A leucine near the end of a target helix lay at the heart of this binding site, with arginines, aspartates and stretches of loop around it. The target was a DUF3310 domain-containing protein, and its partner was a helical minibinder of 64 residues. All structures and outcomes here were computed rather than measured, and real binding may differ.

Target sequence: MNKHWVNDPINSPDHYTRSHPGMECIDLTVDTSFCMGNAIKYLWRYHSKGRPVEDLEKARWYLCRCIERGERIAWTRQQRDMLSRLIGQAETVVDCPEYRVWRGIALGDLDSALYDLDQLIEQEENQ

Starting binder: SELRRRLDRAEERARRLSPAFRDFFLPLVGPYRQRYADLDPDDPRVARFVAAAERIVDNAEAEQ

Predicted complex (target, then binder):
């Protein structure tokens, strides 16, 4: 895959591309459960839609459903590559709840992901 | 503790897998060890974390 994804308005809708340049959310969510896919979708886009706390609360609602259902995470090789890039893209921020949420999701430790998502929501509420 | 030994073994297994997998897995586990270091080893969150890590490694080995 040698294609640059950033700033391709025809093939990559801008609101997903601007949140995470070079990647498309659908490539991560297409083979997840409905609840996990939605949790990822809202977490992916919350910077872009003007209501970040509302989007994060939706992500939280779906993540809680994943935990309730006892979902076990099994990422494909391609999904792992994408998750590594998401986590690496956050490495310039020393203490970033968003980075920790993605790390929990990547490991399939949904209890930790939920804990860090609540910290991220609190951070966004105080902005 | 037994959970710590299981996690150490999972990391050892991960180091024997592809470079791409190691670059994914090892950075995930290190910070989580620190988060769980102060918890009661019988806390179910610790057990679930270790089980999740083992599952990731199990799946990657099955791909080999």
């Amino acid at each position: 895959m040698n294609k640059h994804w950033v700033n391709d308005p025809i093939n990559s809708p801008d609101h997903y591309t601007r949140s995470h340049p070079g990647m498309e959310c659908i490539d991560l969510t297409v083979d997840t459960s409905f609840c996990m896919g939605n949790a990822i979708k809202y977490l992916w886009r919350y910077h872009s839609k003007g209501r970040p706390v509302e989007d994060l609360e939706k992500a939280r609602w779906y993540l809680c459903r994943c935990i309730e259902r006892g979902e076990r995470i099994a990422w494909t090789r391609q999904q792992r590559d994408m998750l590594s890039r998401l986590i690496g893209q956050a490495e310039t921020v020393v203490d970033c709840p968003e980075y920790r949420v993605w790390r929990g999701i990547a490991l399939g430790d949904l209890d930790s992901a939920l804990y860090d998502l609540d910290q991220l929501i609190e951070q966004e509420e105080n902005q | 503790s037994e959970l710590r030994r299981r996690l150490d073994r999972a990391e050892e297994r991960a180091r024997r897998l592809s470079p791409a997998f190691r670059d994914f897995f090892l950075p995930l586990v290190g910070p989580y060890r620190q988060r769980y270091a102060d918890l009661d080893p019988d806390d179910p969150r610790v057990a679930r974390f270790v089980a999740a890590a083992e599952r990731i490694v199990d799946n990657a080995e099955a791909e080999q």

That leucine, target L107, was initially surrounded by L28 and Y32 from the binder's second helix and F49 and I56 from its third. Binder R35 and R48 formed salt bridges with target D116 and D111, respectively, while binder E63 paired with target R77 and R80. Each round applied one or more swaps to the incumbent, the best design so far, and was judged against it.

The way I see it, P31D in round 1 was a predicted loss for binding. The proline, in the binder's second helix, had rested against target R103. An aspartate might seem a natural partner for that arginine, but the variant could not be placed reliably on the target. A nearby opposite charge was apparently not enough to replace the proline ring.

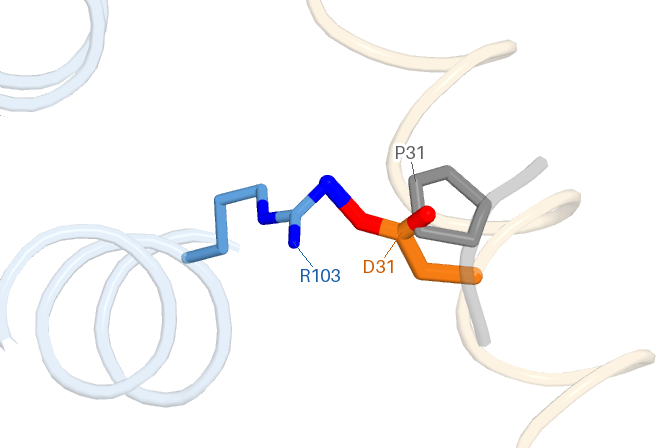
P31D is shown beside target R103, with the old side chain in gray, the new one in orange and the target in blue. Throughout, dashed lines are the polar contacts of just the one model drawn; the discussion ignores those that don't recur across predictions.

Round 2 modified the binder through R35Q, and its predicted affinity held about steady. On the second helix, the arginine had hydrogen-bonded to target S112 and paired with D116. Glutamine bonded to target R103 instead, while binder Y32 lost its bond to the backbone of target G104. The new contact may have offset the losses, but the incumbent stayed.

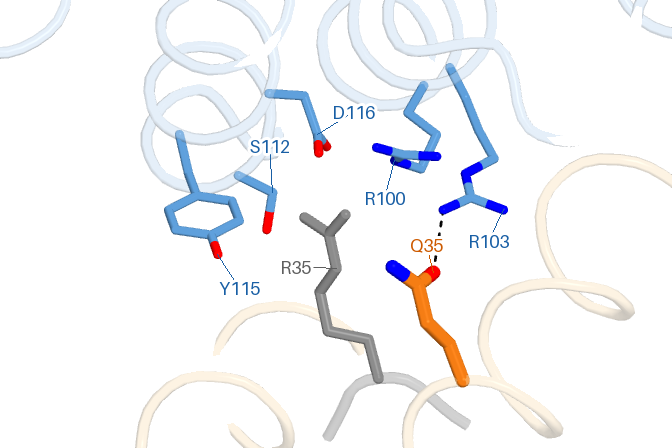
R35Q is shown with target R100, R103, S112, Y115 and D116.

The F24I variant of round 3 showed much poorer predicted binding. From the second helix, the phenylalanine had lain against target R80, L83 and A106, and with isoleucine no dependable arrangement emerged. Both residues are hydrophobic, so the reach and flat shape of the ring probably mattered.

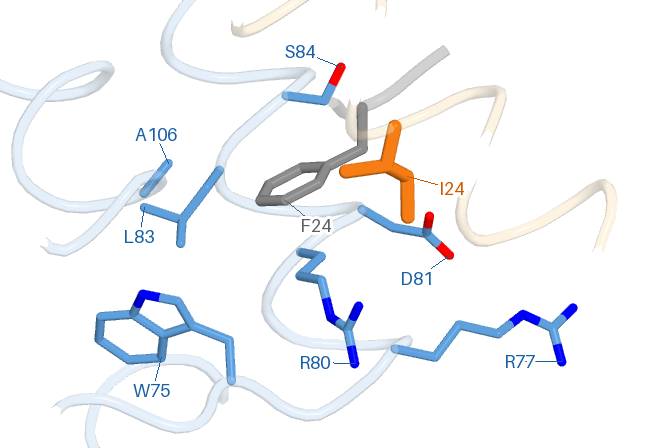
F24I is shown among target residues including R80, L83 and A106.

I read round 4, F24D, as a large loss for modelled binding. Again the binder's placement was uncertain. Aspartate could in principle have paired with target R80, but it offered little to the nonpolar L83 and A106, which supported the idea that this patch suited a broad ring.

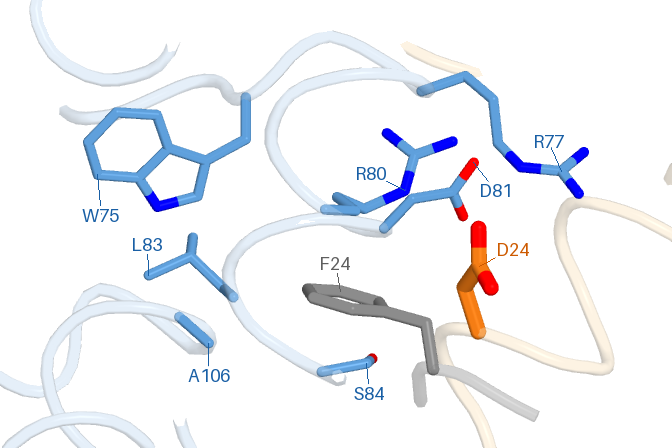
F24D is shown with nearby target residues, including R77, R80, L83 and A106.

With L28G in round 5, computed affinity fell sharply. The leucine had reached from the second helix to target R103, A106 and L107, and the variant had no trustworthy fit. Glycine removes the side chain and makes a helix more flexible, so either effect could have contributed.

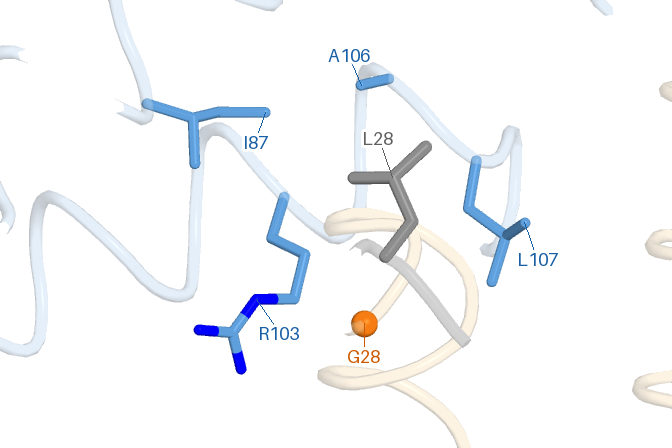
L28G is shown with target I87, R103, A106 and L107, the variant overlaid on the earlier design's pose.

Round 6's A52S variant showed much better predicted binding. The alanine, on the third helix, had only grazed target L107, G108 and D109. Serine hydrogen-bonded to the backbone of L107 and G108 and settled against G108, while binder Y36 gained close contact with target D109. Backbone groups where a helix gives way to a loop often lack partners, and a small hydroxyl probably supplied one without crowding. This design became the incumbent.

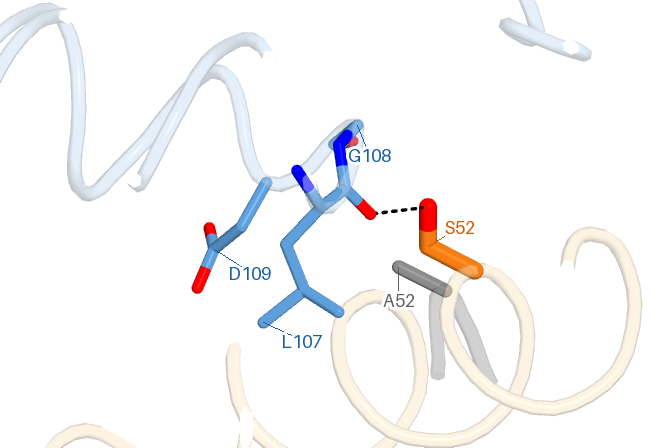
A52S is shown with target L107, G108 and D109.

As I see it, L3A/N59E in round 7 was a heavy predicted loss. Binder L3, on the first helix, had made no lasting contact with the target, and N59, on the third, had only brushed target A74 and W75. The variant could not be positioned with confidence, and those sparse contacts did not explain why. Shortening the leucine might have disturbed the binder's own fold, but the swaps were not tested separately.

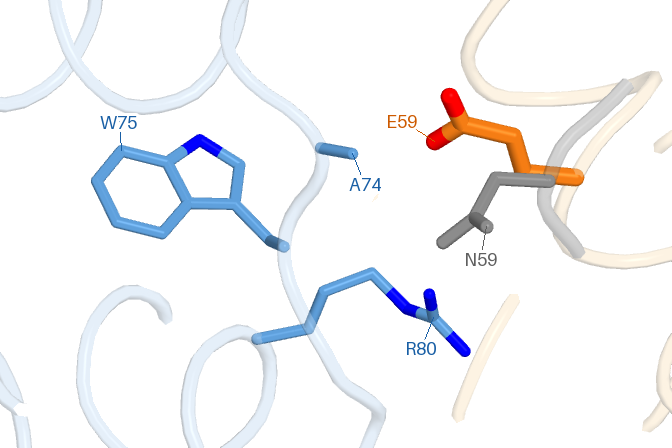
N59E is shown with target A74, W75 and R80.

In round 8 the third helix was altered through R48N/R55Q, and expected affinity dropped steeply. Binder R48 had formed a salt bridge with target D111. Binder R55 had leaned on target R72, despite their like charges, and bonded to the backbone of I73. The shorter, neutral replacements hardly reached these partners, and binder Y32 and S52 lost their respective bonds to the backbone of target R100 and L107. Any relief from charge repulsion seemed to be outweighed, though neither swap could be blamed alone.

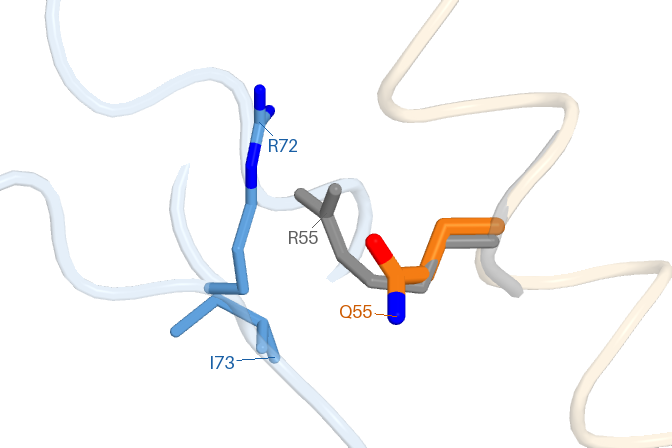
R55Q is shown with target R72 and I73.

The F21Y variant in round 9 showed far poorer modelled binding. At this second-helix position, both rings rested on target R80, so the contacts left the result unexplained. A hydroxyl can be costly when shielded from water without a partner, but that was only a possibility here.

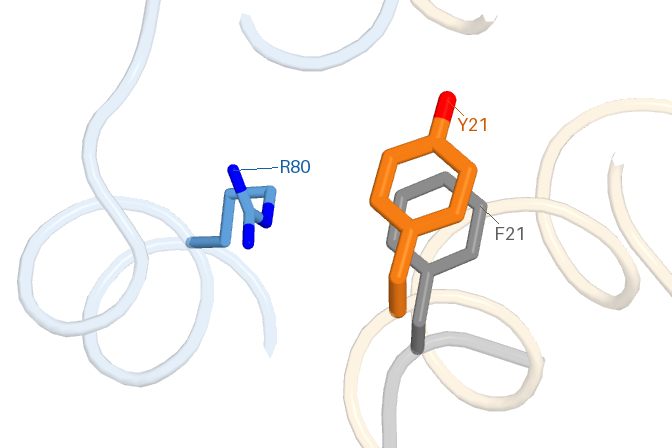
F21Y is shown beside target R80.

To my eye, I56Q/N59E in round 10 was a gain for predicted binding. On the third helix, isoleucine had simply touched target L107. Glutamine kept that contact and added hydrogen bonds to the backbone of target I73, W75 and L107, while glutamate sat more closely against target A74 than asparagine had. Binder F25 also met target L107, although binder S52 gave up its bond to that residue's backbone.

An amide can both donate and accept hydrogen bonds, which plausibly suited the target's loop, but the credit belonged to the pair. N59E had also appeared in round 7, so it was evidently tolerable in at least some company. Both swaps joined A52S in the new incumbent.

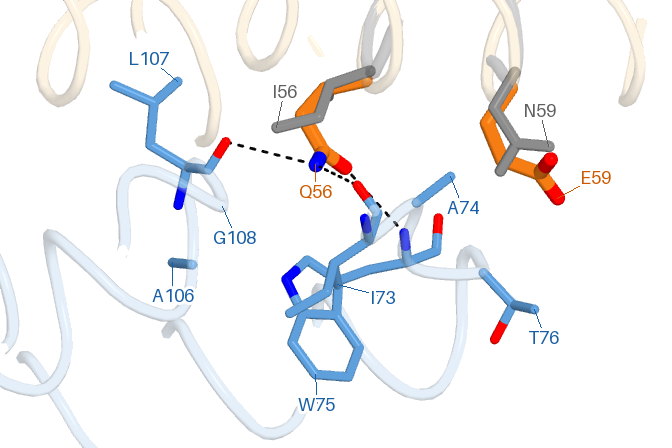
I56Q/N59E is shown with target residues including I73, A74, W75 and L107.

Round 11 changed the binder through Q56K, and its computed affinity fell a long way. Lysine still touched target L107 and bonded to the backbone of I73, but the bonds to W75 and L107 were gone. Binder R35 lost its bond to target S112 and binder Y36 its hold on target D109, despite some new packing elsewhere. Lysine's tip can only donate hydrogen bonds and carries a charge, so it was probably a poor substitute for the amide.

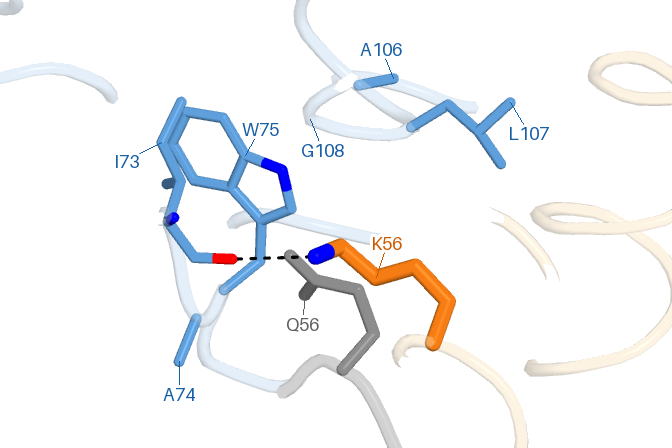
Q56K is shown with target residues including I73, W75 and L107.

The R45A variant of round 12 showed poorer predicted binding. The arginine, on the third helix, had lain against target D111, whereas alanine made no persistent contact. Binder Y32 gained contact with target D109 but lost its bond to the backbone of R100, and binder F25 and Y36 no longer nestled against target L107 and D109, respectively. A long, positive side chain near this acidic loop may have steadied the wider interface.

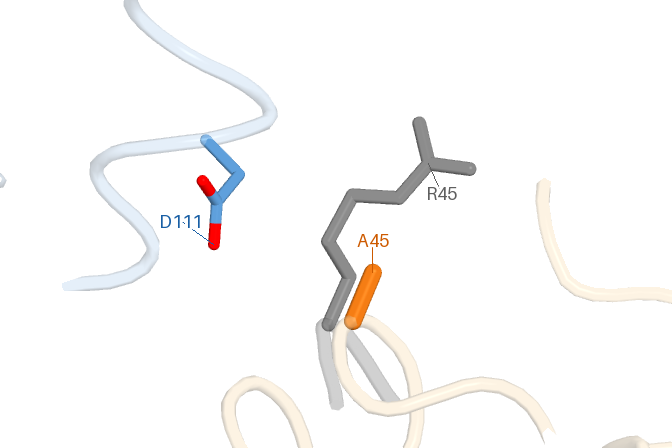
R45A is shown beside target D111.

I count L28D/E59R, in round 13, as a large loss for modelled binding. Binder L28 had covered target R103, A106 and L107, and binder E59 had touched target A74. Neither replacement kept a stable contact, the binder moved on the target, and its Y32 and Y36 lost some of their interactions. Placing a charge on a nonpolar patch was a likely cause, but the charge reversal at position 59 confounded that reading.

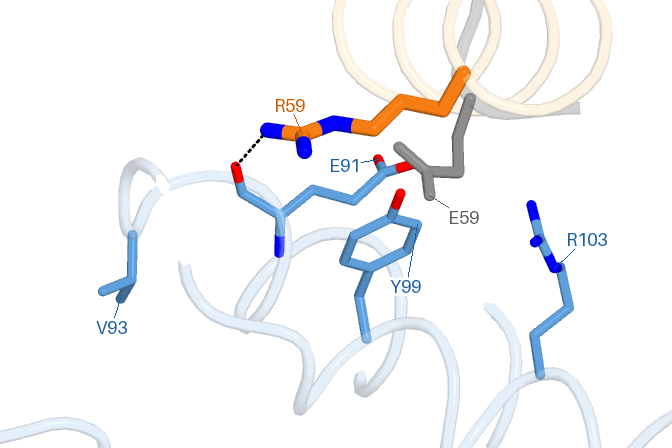
E59R is shown with target E91, V93, Y99 and R103, the old binder overlaid on the new pose.

When round 14 introduced L28D alone, predicted affinity again fell sharply. With the leucine's contacts to target R103, A106 and L107 removed, no convincing complex emerged. This swap was thus sufficient for a large loss, although that did not show E59R to be harmless. Together with the glycine result, it suggested that binder position 28 needed nonpolar bulk.

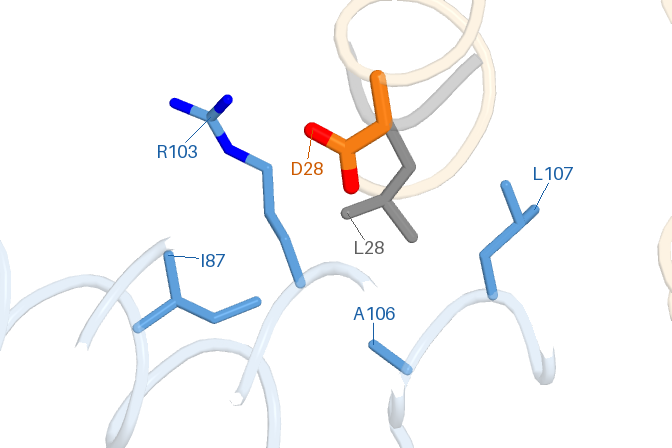
L28D is shown with target I87, R103, A106 and L107, the variant superimposed on the earlier design's pose.

Round 15's Y32F/R45E variant showed weaker computed binding. The tyrosine had bonded to the backbone of target R100 and G104 while touching R103, L107 and S112. Phenylalanine, lacking the hydroxyl, kept only R103, and binder E45 lost the arginine's contact with target D111. The binder shifted, picking up contacts with target L83, S84 and Q89, while its R35 let go of target S112 and D116 and its F25 left target L107. The missing hydroxyl and an acid near an acidic loop were both plausible causes. Since removing R45 had already hurt by itself, the cost of Y32F remained unknown.

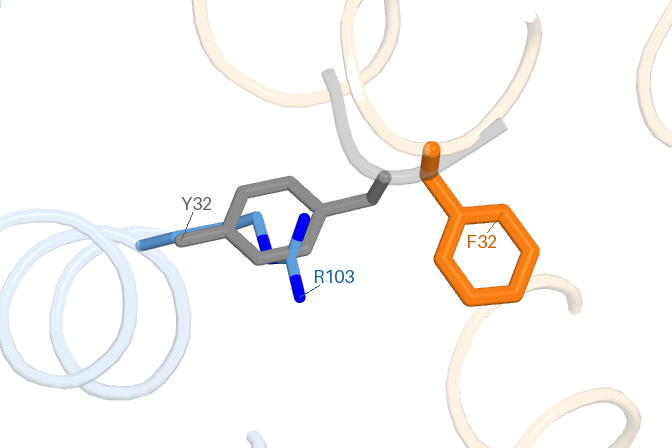
Y32F is shown with target R103, the old binder superimposed on the new pose.

In my view, F24I, tried in round 16 on the updated incumbent, was a large predicted loss. The phenylalanine had rested on target R80 and A106, while isoleucine touched S84 instead. As in round 3, a shorter, branched side chain seemed unable to stand in for the ring, even with the added hydrogen bonds from the third helix.

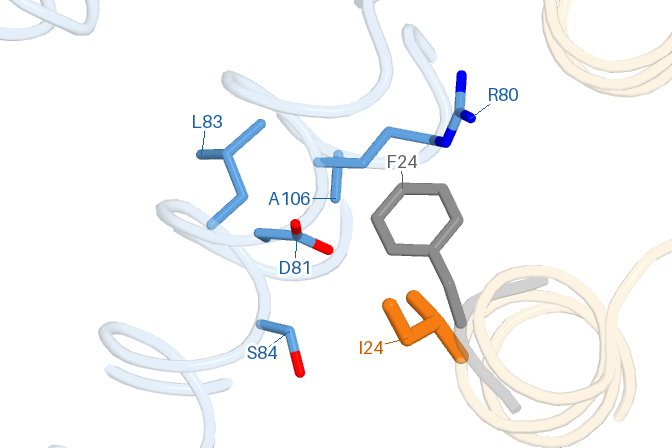
F24I is shown with target R80, D81, L83, S84 and A106.

The best design overall was the incumbent from round 10, carrying A52S/I56Q/N59E. It was predicted to bind far better than the starting design, and its interface was modelled with confidence.

Final binder: SELRRRLDRAEERARRLSPAFRDFFLPLVGPYRQRYADLDPDDPRVARFVASAERQVDEAEAEQ

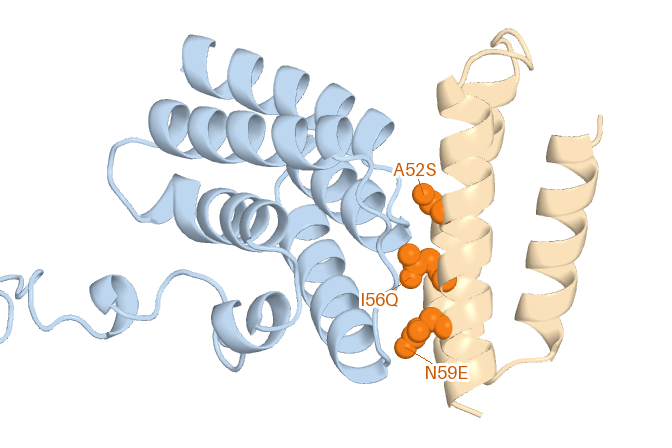
The final complex is shown with the target in pale blue, the binder in pale orange and the A52S/I56Q/N59E side chains as orange spheres.

Against this target, the predictions favored a binder that covered the patch around target A106 and L107 with well-fitted nonpolar side chains. On the binder's second helix, that meant leucine at 28 and phenylalanine at 24, with another phenylalanine at 21 against target R80. On the third helix, they favored neutral polar groups able to reach the target's backbone: a small serine at 52 for target G108, and a glutamine at 56, accompanied by glutamate at 59, for target I73, W75 and L107.

Around this center, the favored design kept binder R45 and R48 near target D111, R55 against target R72, and the hydrogen-bonding tyrosines at 32 and 36, although of these only R45 was tested alone. Binder position 35 accepted either arginine or glutamine. The predictions argued against aspartate at binder positions 24, 28 and 31, glycine at 28, alanine at 45 and lysine at 56, and even against seemingly mild changes to the phenylalanines, such as F21Y and F24I.